Side-chain replacements in a nanobody against an HTH cro/C1-type domain

The target is an HTH cro/C1-type domain-containing protein: MKNRVKEFRIEYGITQQELADKVSVSSRTIISLEKQKYNPSVLLAYKIASVFNLSIEETFIFDEDDK

The starting binder is a 126-residue nanobody: QVQLQESGGGLVAAGGSLRLSCAASGNVSSIYVRGWYRQAPGKERELVASIFRRGGTKYADSVKGRFTISRDNAKNTVYLAMASLKPEDTAVYYCAAIVNIDGVDDQNLEEAYDYWGQGTQVTVSS

Folding the sequences together gives this model.
């Protein structure tokens, strides 16, 4: 599953640590997610998208390989 | 490609004010971050202020409360309003932009600026 988390985080001027704090995970989790190396839970995906005032589908990209 | 052009530099007395402008052209929609750097003779460049696409700003401690970064999106222009100027603010001021965010993290954001203006001299007399 691909995502646009780095793009939106940088657009808002938020550090990886600040995002991690806002959604109650470690910064390592955010780093792994931004490298496309981590598939978040539905709840974590919702929390992250909510920081950017976006839907899950606007923040996380699902394709045929995710089905 | 993005091109950046600074203007507004000059000579000003200590305690005075000056406003720098940085006009962007080319693929402006690809810019994630705009910033102002300065370089005094014999010193390394330092980031002075940043403005992010969504309007957030950050400042170096040495200029907080005296400098303000702002923008006019209709003109694709970023400004640096400098007040209470000191002789130690004397430097060449560069505007810069981040377009490529691949590999950007908390440790290297300031090194990620990939487009630069030619610079404008600011000289503060005592």
């Amino acid at each position: 599953m691909k995502n646009r988390v780095k793009e939106f985080r940088i657009e808002y001027g938020i550090t990886q640590q600040e995002l991690a704090d806002k959604v109650s995970v470690s910064s390592r989790t955010i780093i792994s997610l931004e490298k496309q190396k981590y598939n978040p839970s539905v709840l974590l995906a919702y929390k992250i998208a909510s920081v950017f005032n976006l839907s899950i589908e606007e923040t996380f990209i699902f394709d045929e390989d995710d089905k | 490609q993005v091109q950046l052009q600074e203007s507004g530099g000059g000579l000003v007395a200590a305690g005075g004010s000056l406003r720098l402008s940085c006009a962007a052209s080319g693929n402006v929609s690809s810019i994630y971050v705009r910033g102002w750097y300065r370089q005094a003779p014999g010193k390394e460049r330092e980031l002075v202020a940043s403005i992010f696409r969504r309007g957030g700003t950050k400042y170096a401690d040495s200029v907080k409360g005296r400098f303000t970064i702002s923008r006019d999106n209709a003109k694709n222009t970023v400004y640096l309003a400098m007040a209470s100027l000191k002789p130690e603010d004397t430097a060449v001021y560069y505007c810069a932009a981040i377009v490529n965010i691949d590999g950007v993290d908390d440790q290297n954001l300031e090194e990620a600026y990939d487009y630069w203006g030619q610079g404008t001299q600011v000289t503060v007399s005592s």

The site comprises the target's helical residues K6, E7, R9, I10, E11, Y12, Q16 and E18, with G13 and T15 in a loop. All structures and outcomes here are computed, so each statement about binding is a prediction and not a measurement. Numbering runs sequentially along each chain and follows no antibody scheme.

At the start, the binder's CDR1 lays Y32 against the target's E7 and E11. In CDR2, R53 and R54 form salt bridges with E11, while F52 and K58 meet G13. In CDR3, I101 and V104 cover I10, and D106 pairs with R9. Replacements are always in the binder, and each mutant is compared with the baseline, the best design up to that point.

The first mutant, I101Y with D114N, ranks far worse. The binder's I101 lies against the target's K6, E7 and I10, while D114 has no lasting contact. The mutant cannot be placed reliably on the target, so neither the larger ring nor the lost charge can be singled out.

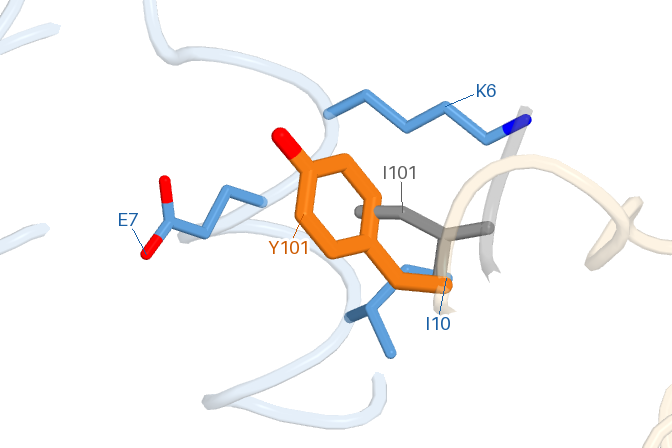
I101Y beside the target's K6, E7 and I10, with the old side chain gray, the new one orange and target residues blue. Dashes in these pictures mark polar contacts in a single prediction; the description keeps to bonds found in a majority of the models.

Y32I with F52Q is computed to be strongly unfavorable, and its position on the target is uncertain. Both replacements remove a binder ring, Y32 from the target's E7 and E11 and F52 from G13. Glycine leaves backbone exposed, which a flat ring may cover better than a flexible amide.

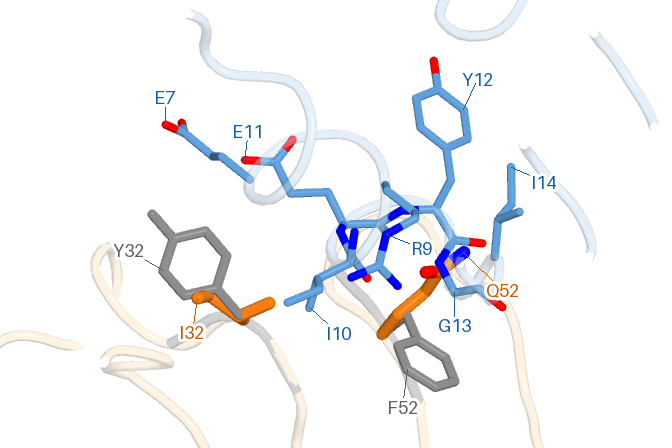
F52Q and Y32I, laid onto the baseline's pose, near the target's E7 and R9 through I14.

The combination R54K, I101Y and E111A is predicted to bind more tightly and becomes the baseline. The binder's K54 loses arginine's salt bridge with E11 but keeps the backbone hydrogen bond and still rests against E11 and Y12. Y101 covers K6, E7 and I10, without the former backbone bond to K6. Position 111 stays off the interface.

Elsewhere, the binder's Y32 gains a hydrogen bond to E7, F52 reaches Y12 and K58 pairs with E18, while D106 loses some contact with Q16 and Q17. No replacement can take sole credit, but tyrosine evidently fits at 101, which casts suspicion on D114N in the first mutant.

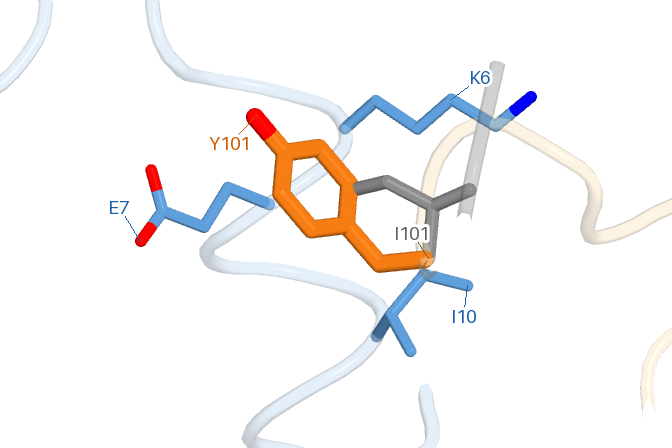
I101Y with the target's K6, E7 and I10.

F52D with D106K ranks far worse and yields no dependable model of the complex. Aspartate replaces the binder's ring over Y12 and G13 with a small charged group. Lysine at 106 turns a salt-bridge partner of the target's R9 into a like charge, which probably repels it.

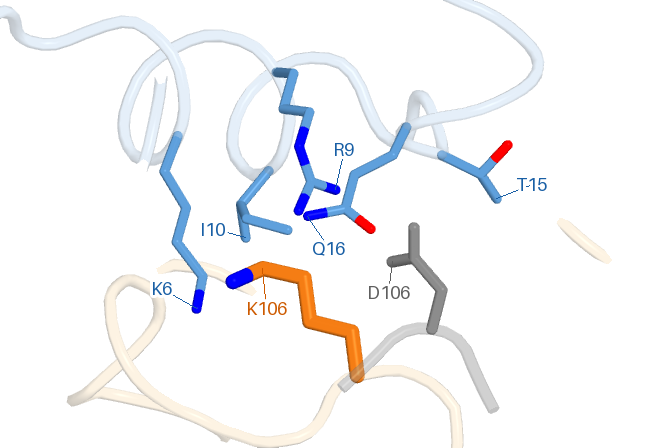
D106K, laid onto the baseline's pose, near the target's K6, R9, I10, T15 and Q16.

Pairing R53N with Y101K is also computed to be strongly unfavorable, with no clear binding arrangement. Neutral asparagine cannot reproduce the salt bridge from R53 to the target's E11. Lysine at 101 may cover I10 poorly and would bring a positive charge near K6.

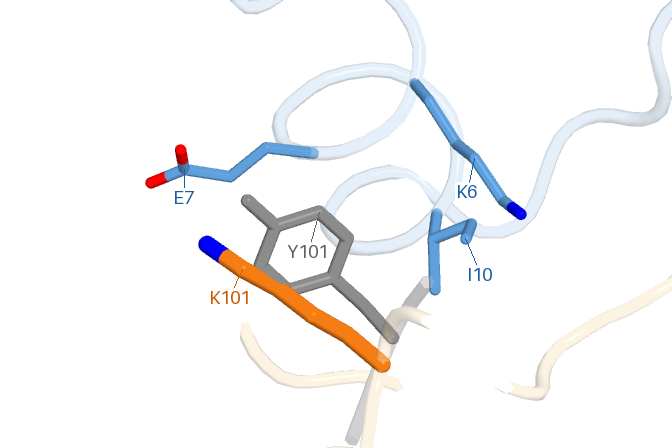
Y101K beside the target's K6, E7 and I10.

Y32A with K54R is predicted to bind more weakly. The binder's A32 only grazes I10 and E11, giving up tyrosine's packing and its hydrogen bond to E7, and Y101 slips off K6. R54 recovers the salt bridge with E11 and reaches F8, but these gains apparently cannot make up for the losses.

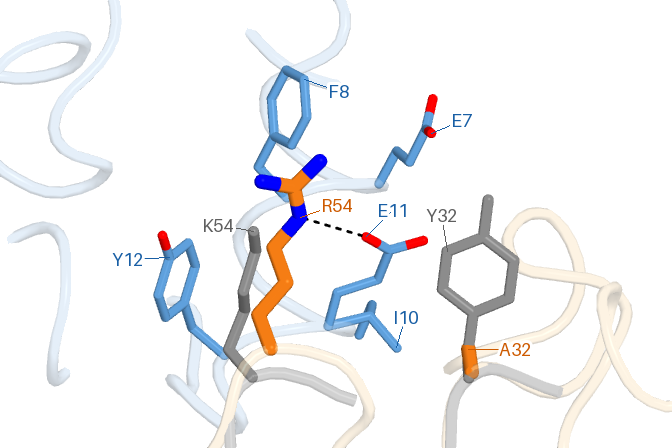
K54R and Y32A among the target's E7, F8, I10, E11 and Y12.

F52L with D102S ranks far worse, leaving the docking unresolved. The binder's D102 bonds to the target's K6 through its backbone, which serine could also do. Suspicion therefore falls on leucine, which is hydrophobic but lacks the flat face that F52 offers Y12 and G13.

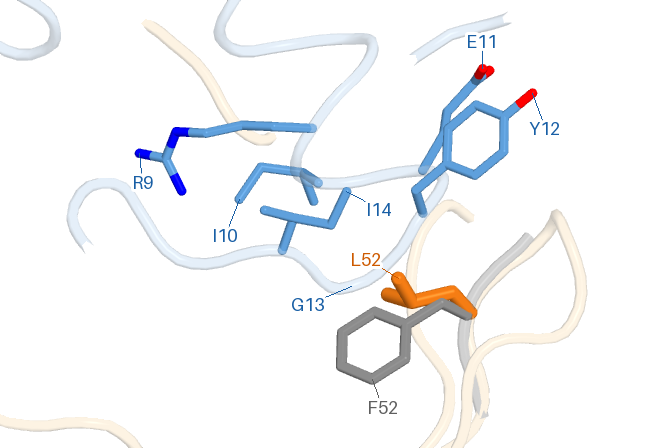
F52L, laid onto the baseline's pose, beside the target's R9 through I14.

The mutant carrying F52S and Y101K is predicted to bind far more weakly and finds no convincing place on the target. It removes the binder's rings from both the Y12–G13 patch and the K6–E7–I10 patch. Each position has featured in earlier setbacks, and either loss could be responsible.

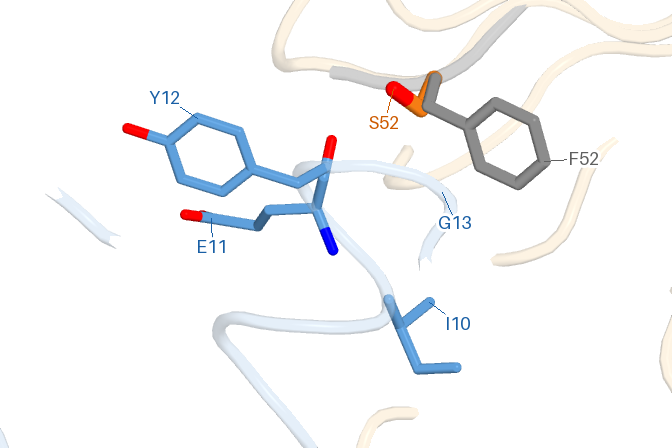
F52S, laid onto the baseline's pose, near the target's I10, E11, Y12 and G13.

Changing CDR2 with F52H, K54Y and K58H is computed to be strongly unfavorable, again without a trustworthy complex. Histidine at 52 is smaller and more polar than phenylalanine, and tyrosine adds bulk beside the target's E11 and Y12. The shorter, mostly neutral H58 seems unlikely to keep lysine's bonds to G13 and E18.

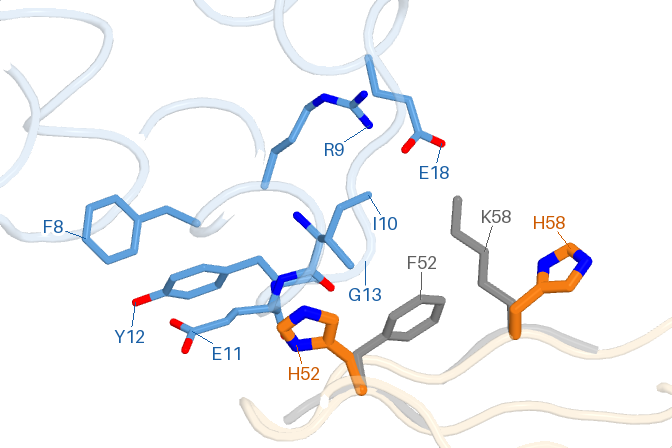
F52H and K58H, laid onto the baseline's pose, with the target's F8 through G13 and E18.

K54H with D102Q ranks about level with the baseline and is not kept. The binder's H54 preserves lysine's contacts and adds a hydrogen bond to Y12, while Q102 retains the backbone bond to K6. Backbone bonds need no particular side chain, which may explain this tolerance.

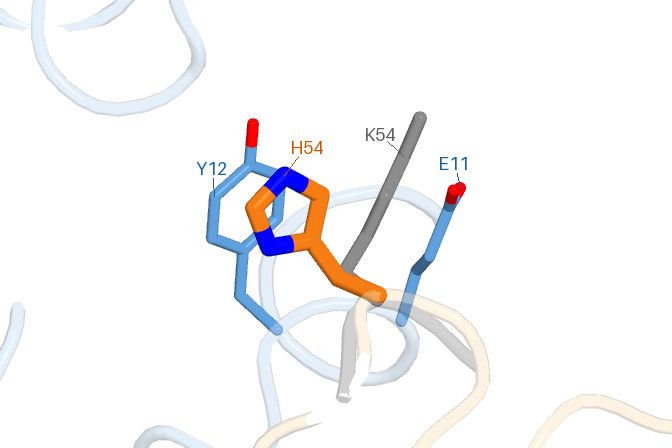
K54H beside the target's E11 and Y12.

Together, K54R, Y101I and L109S are predicted to weaken binding. The binder's R54 adds a salt bridge with E11 and a hydrogen bond to Y12, but I101 no longer covers K6. Position 109 remains out of contact. The binder's D105 now engages K6 and R9 yet approaches the like-charged E34, and the bonds from Y32 to E7, K58 to G13 and D106 to R9 disappear. This wider rearrangement may outweigh what arginine adds.

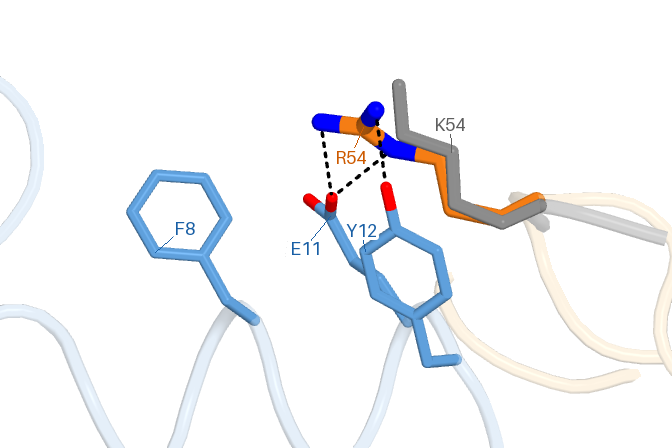
K54R with the target's F8, E11 and Y12.

R34T with G56V ranks better, and both pass into the baseline. The binder's G56 only brushes the target's Y12, whereas valine supplies a nonpolar side chain that settles against the ring, although F52 loses its own contact with Y12. The new packing is a plausible cause. Position 34 makes no regular contact in either form, but could act indirectly.

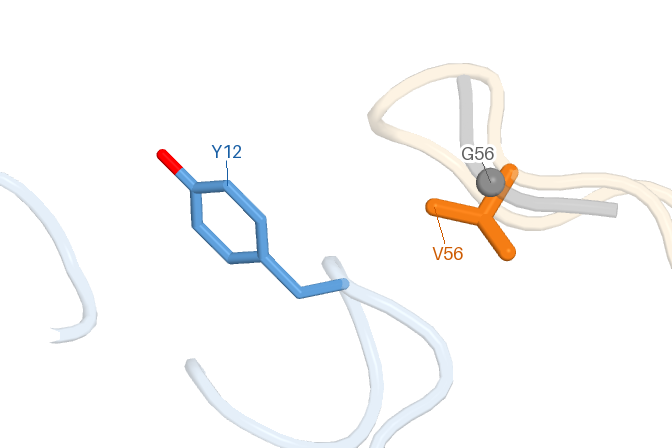
G56V beside the target's Y12.

V28T with D102A is computed to be roughly neutral, so the baseline stands. The binder's position 28 stays clear of the target, and A102 keeps the backbone bond to K6. The acidic side chain at 102 again looks dispensable.

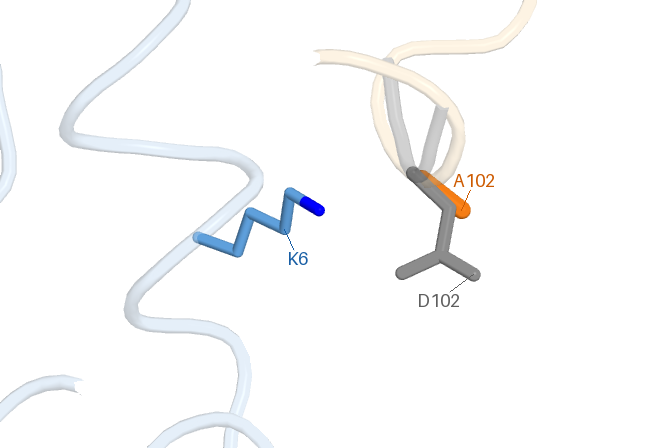
D102A next to the target's K6.

The mutant with K54R, V56G and Y101V is predicted to bind more weakly. The binder's R54 bonds to E11 and Y12 through its side chain, and F52 returns to Y12, but G56 loses touch with the target. V101 gains a backbone bond to K6 while ceasing to lie against it. Lost packing seems to matter more than the added polar bonds.

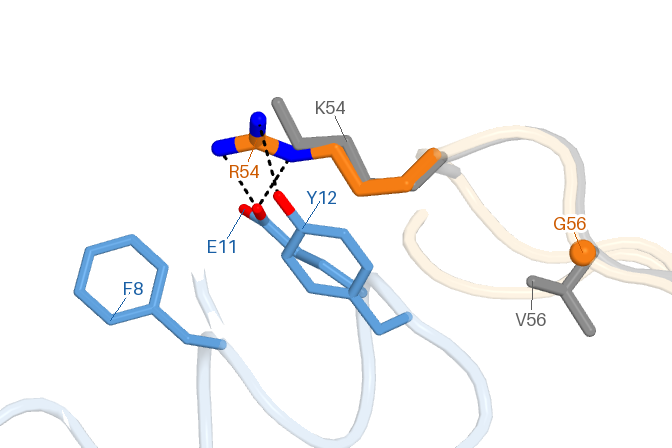
K54R and V56G near the target's F8, E11 and Y12.

F52Y, K54N and G103L together rank far worse. The binder's Y52 and N54 keep their predecessors' contacts, and L103 loses only glycine's faint touch on K6. The larger losses are nearby: R53 gives up its salt bridge and backbone bond with E11, and V56 leaves Y12. CDR2 appears to shift, though any of the replacements could be the cause.

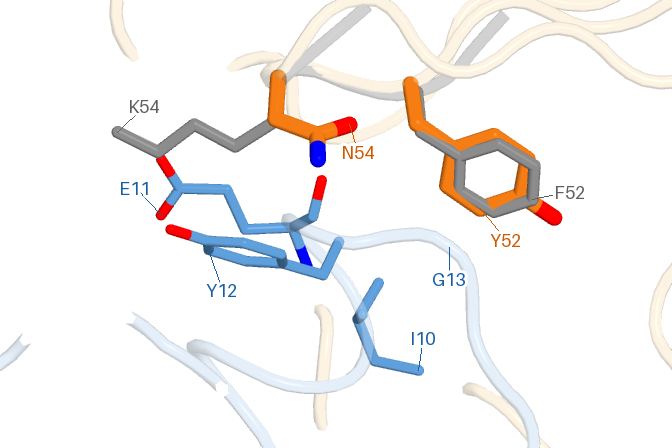
K54N and F52Y beside the target's I10, E11, Y12 and G13.

D102A with L109M is computed to be favorable and gives the new baseline. The binder's A102 keeps the backbone bond to K6, M109 stays off the interface, and K58 now also rests against G13. Since D102A was neutral alongside V28T, methionine or the combination may be helping, but the contacts explain little of the gain.

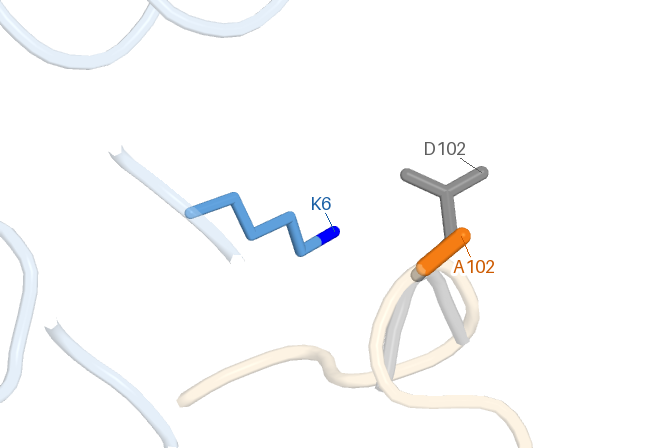
D102A and the target's K6.

K54R with V56G is predicted to bind more weakly. The binder's R54 restores the salt bridge with E11, but valine's contact with Y12 goes, as does the packing of K58 against G13. The result supports valine at 56, although this pair cannot separate its removal from the return of arginine.

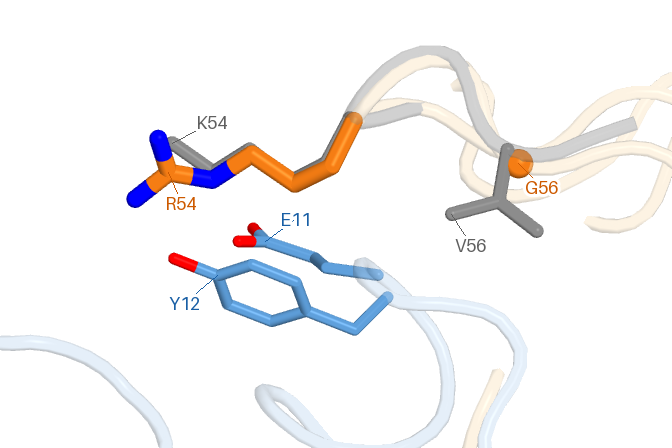
K54R and V56G beside the target's E11 and Y12.

A102W with V104L ranks far worse. Both binder positions keep their backbone bonds to K6, L104 still covers I10, and D106 even adds contact with Q16. The contacts do not account for the drop, though extra bulk might strain CDR3.

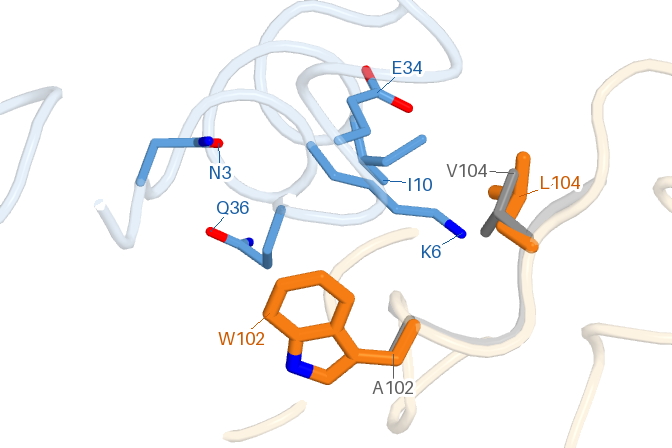
V104L and A102W among the target's N3, K6, I10, E34 and Q36.

R53E with V56Q is computed to be strongly unfavorable, and no reliable complex emerges. Glutamate at the binder's position 53 would face the target's E11 with a like charge, probably replacing attraction with repulsion. Glutamine also puts a polar group where valine meets Y12.

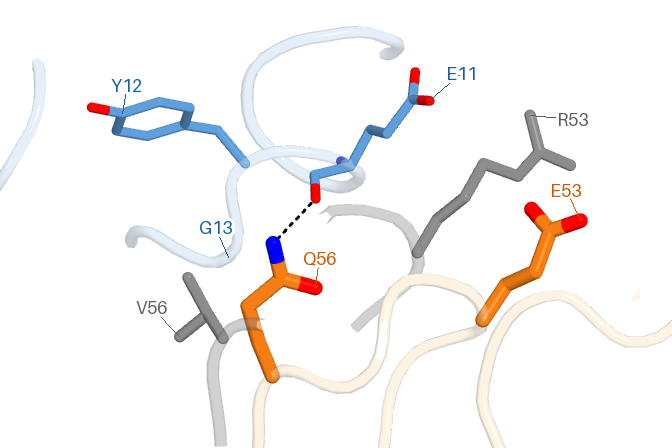
V56Q and R53E near the target's E11, Y12 and G13.

The best design overall carries R34T, R54K, G56V, I101Y, D102A, L109M and E111A. It ranks far better than the start, and its interface is modelled with confidence: QVQLQESGGGLVAAGGSLRLSCAASGNVSSIYVTGWYRQAPGKERELVASIFRKGVTKYADSVKGRFTISRDNAKNTVYLAMASLKPEDTAVYYCAAIVNYAGVDDQNMEAAYDYWGQGTQVTVSS

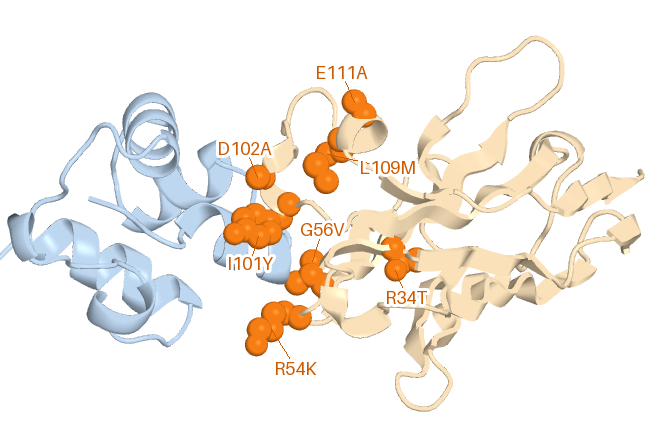
The final complex, with the target pale blue, the binder pale orange and side chains that differ from the start as orange spheres.

For this target, the predictions favor broad coverage of the helix and adjoining loop. Binder tyrosines suit position 32, against E7 and E11, and position 101, across K6, E7 and I10. Phenylalanine at 52 covers G13, while valines at 56 and 104 meet Y12 and I10. Complementary charges belong at R53, facing E11, and D106, facing R9, with K58 bonding to the backbone of G13. Positions 54 and 102 bond through their backbones and accept some variety: lysine or histidine at 54, and alanine, aspartate or glutamine at 102.

The predictions argue against replacing F52, removing the rings at 32 or 101, reversing the charges at 53 or 106, and adding bulk at 102 and 104 together. They also give no reason to trade packing for an extra salt bridge from position 54. Because every mutant combines replacements, these preferences are inferences from patterns across the designs.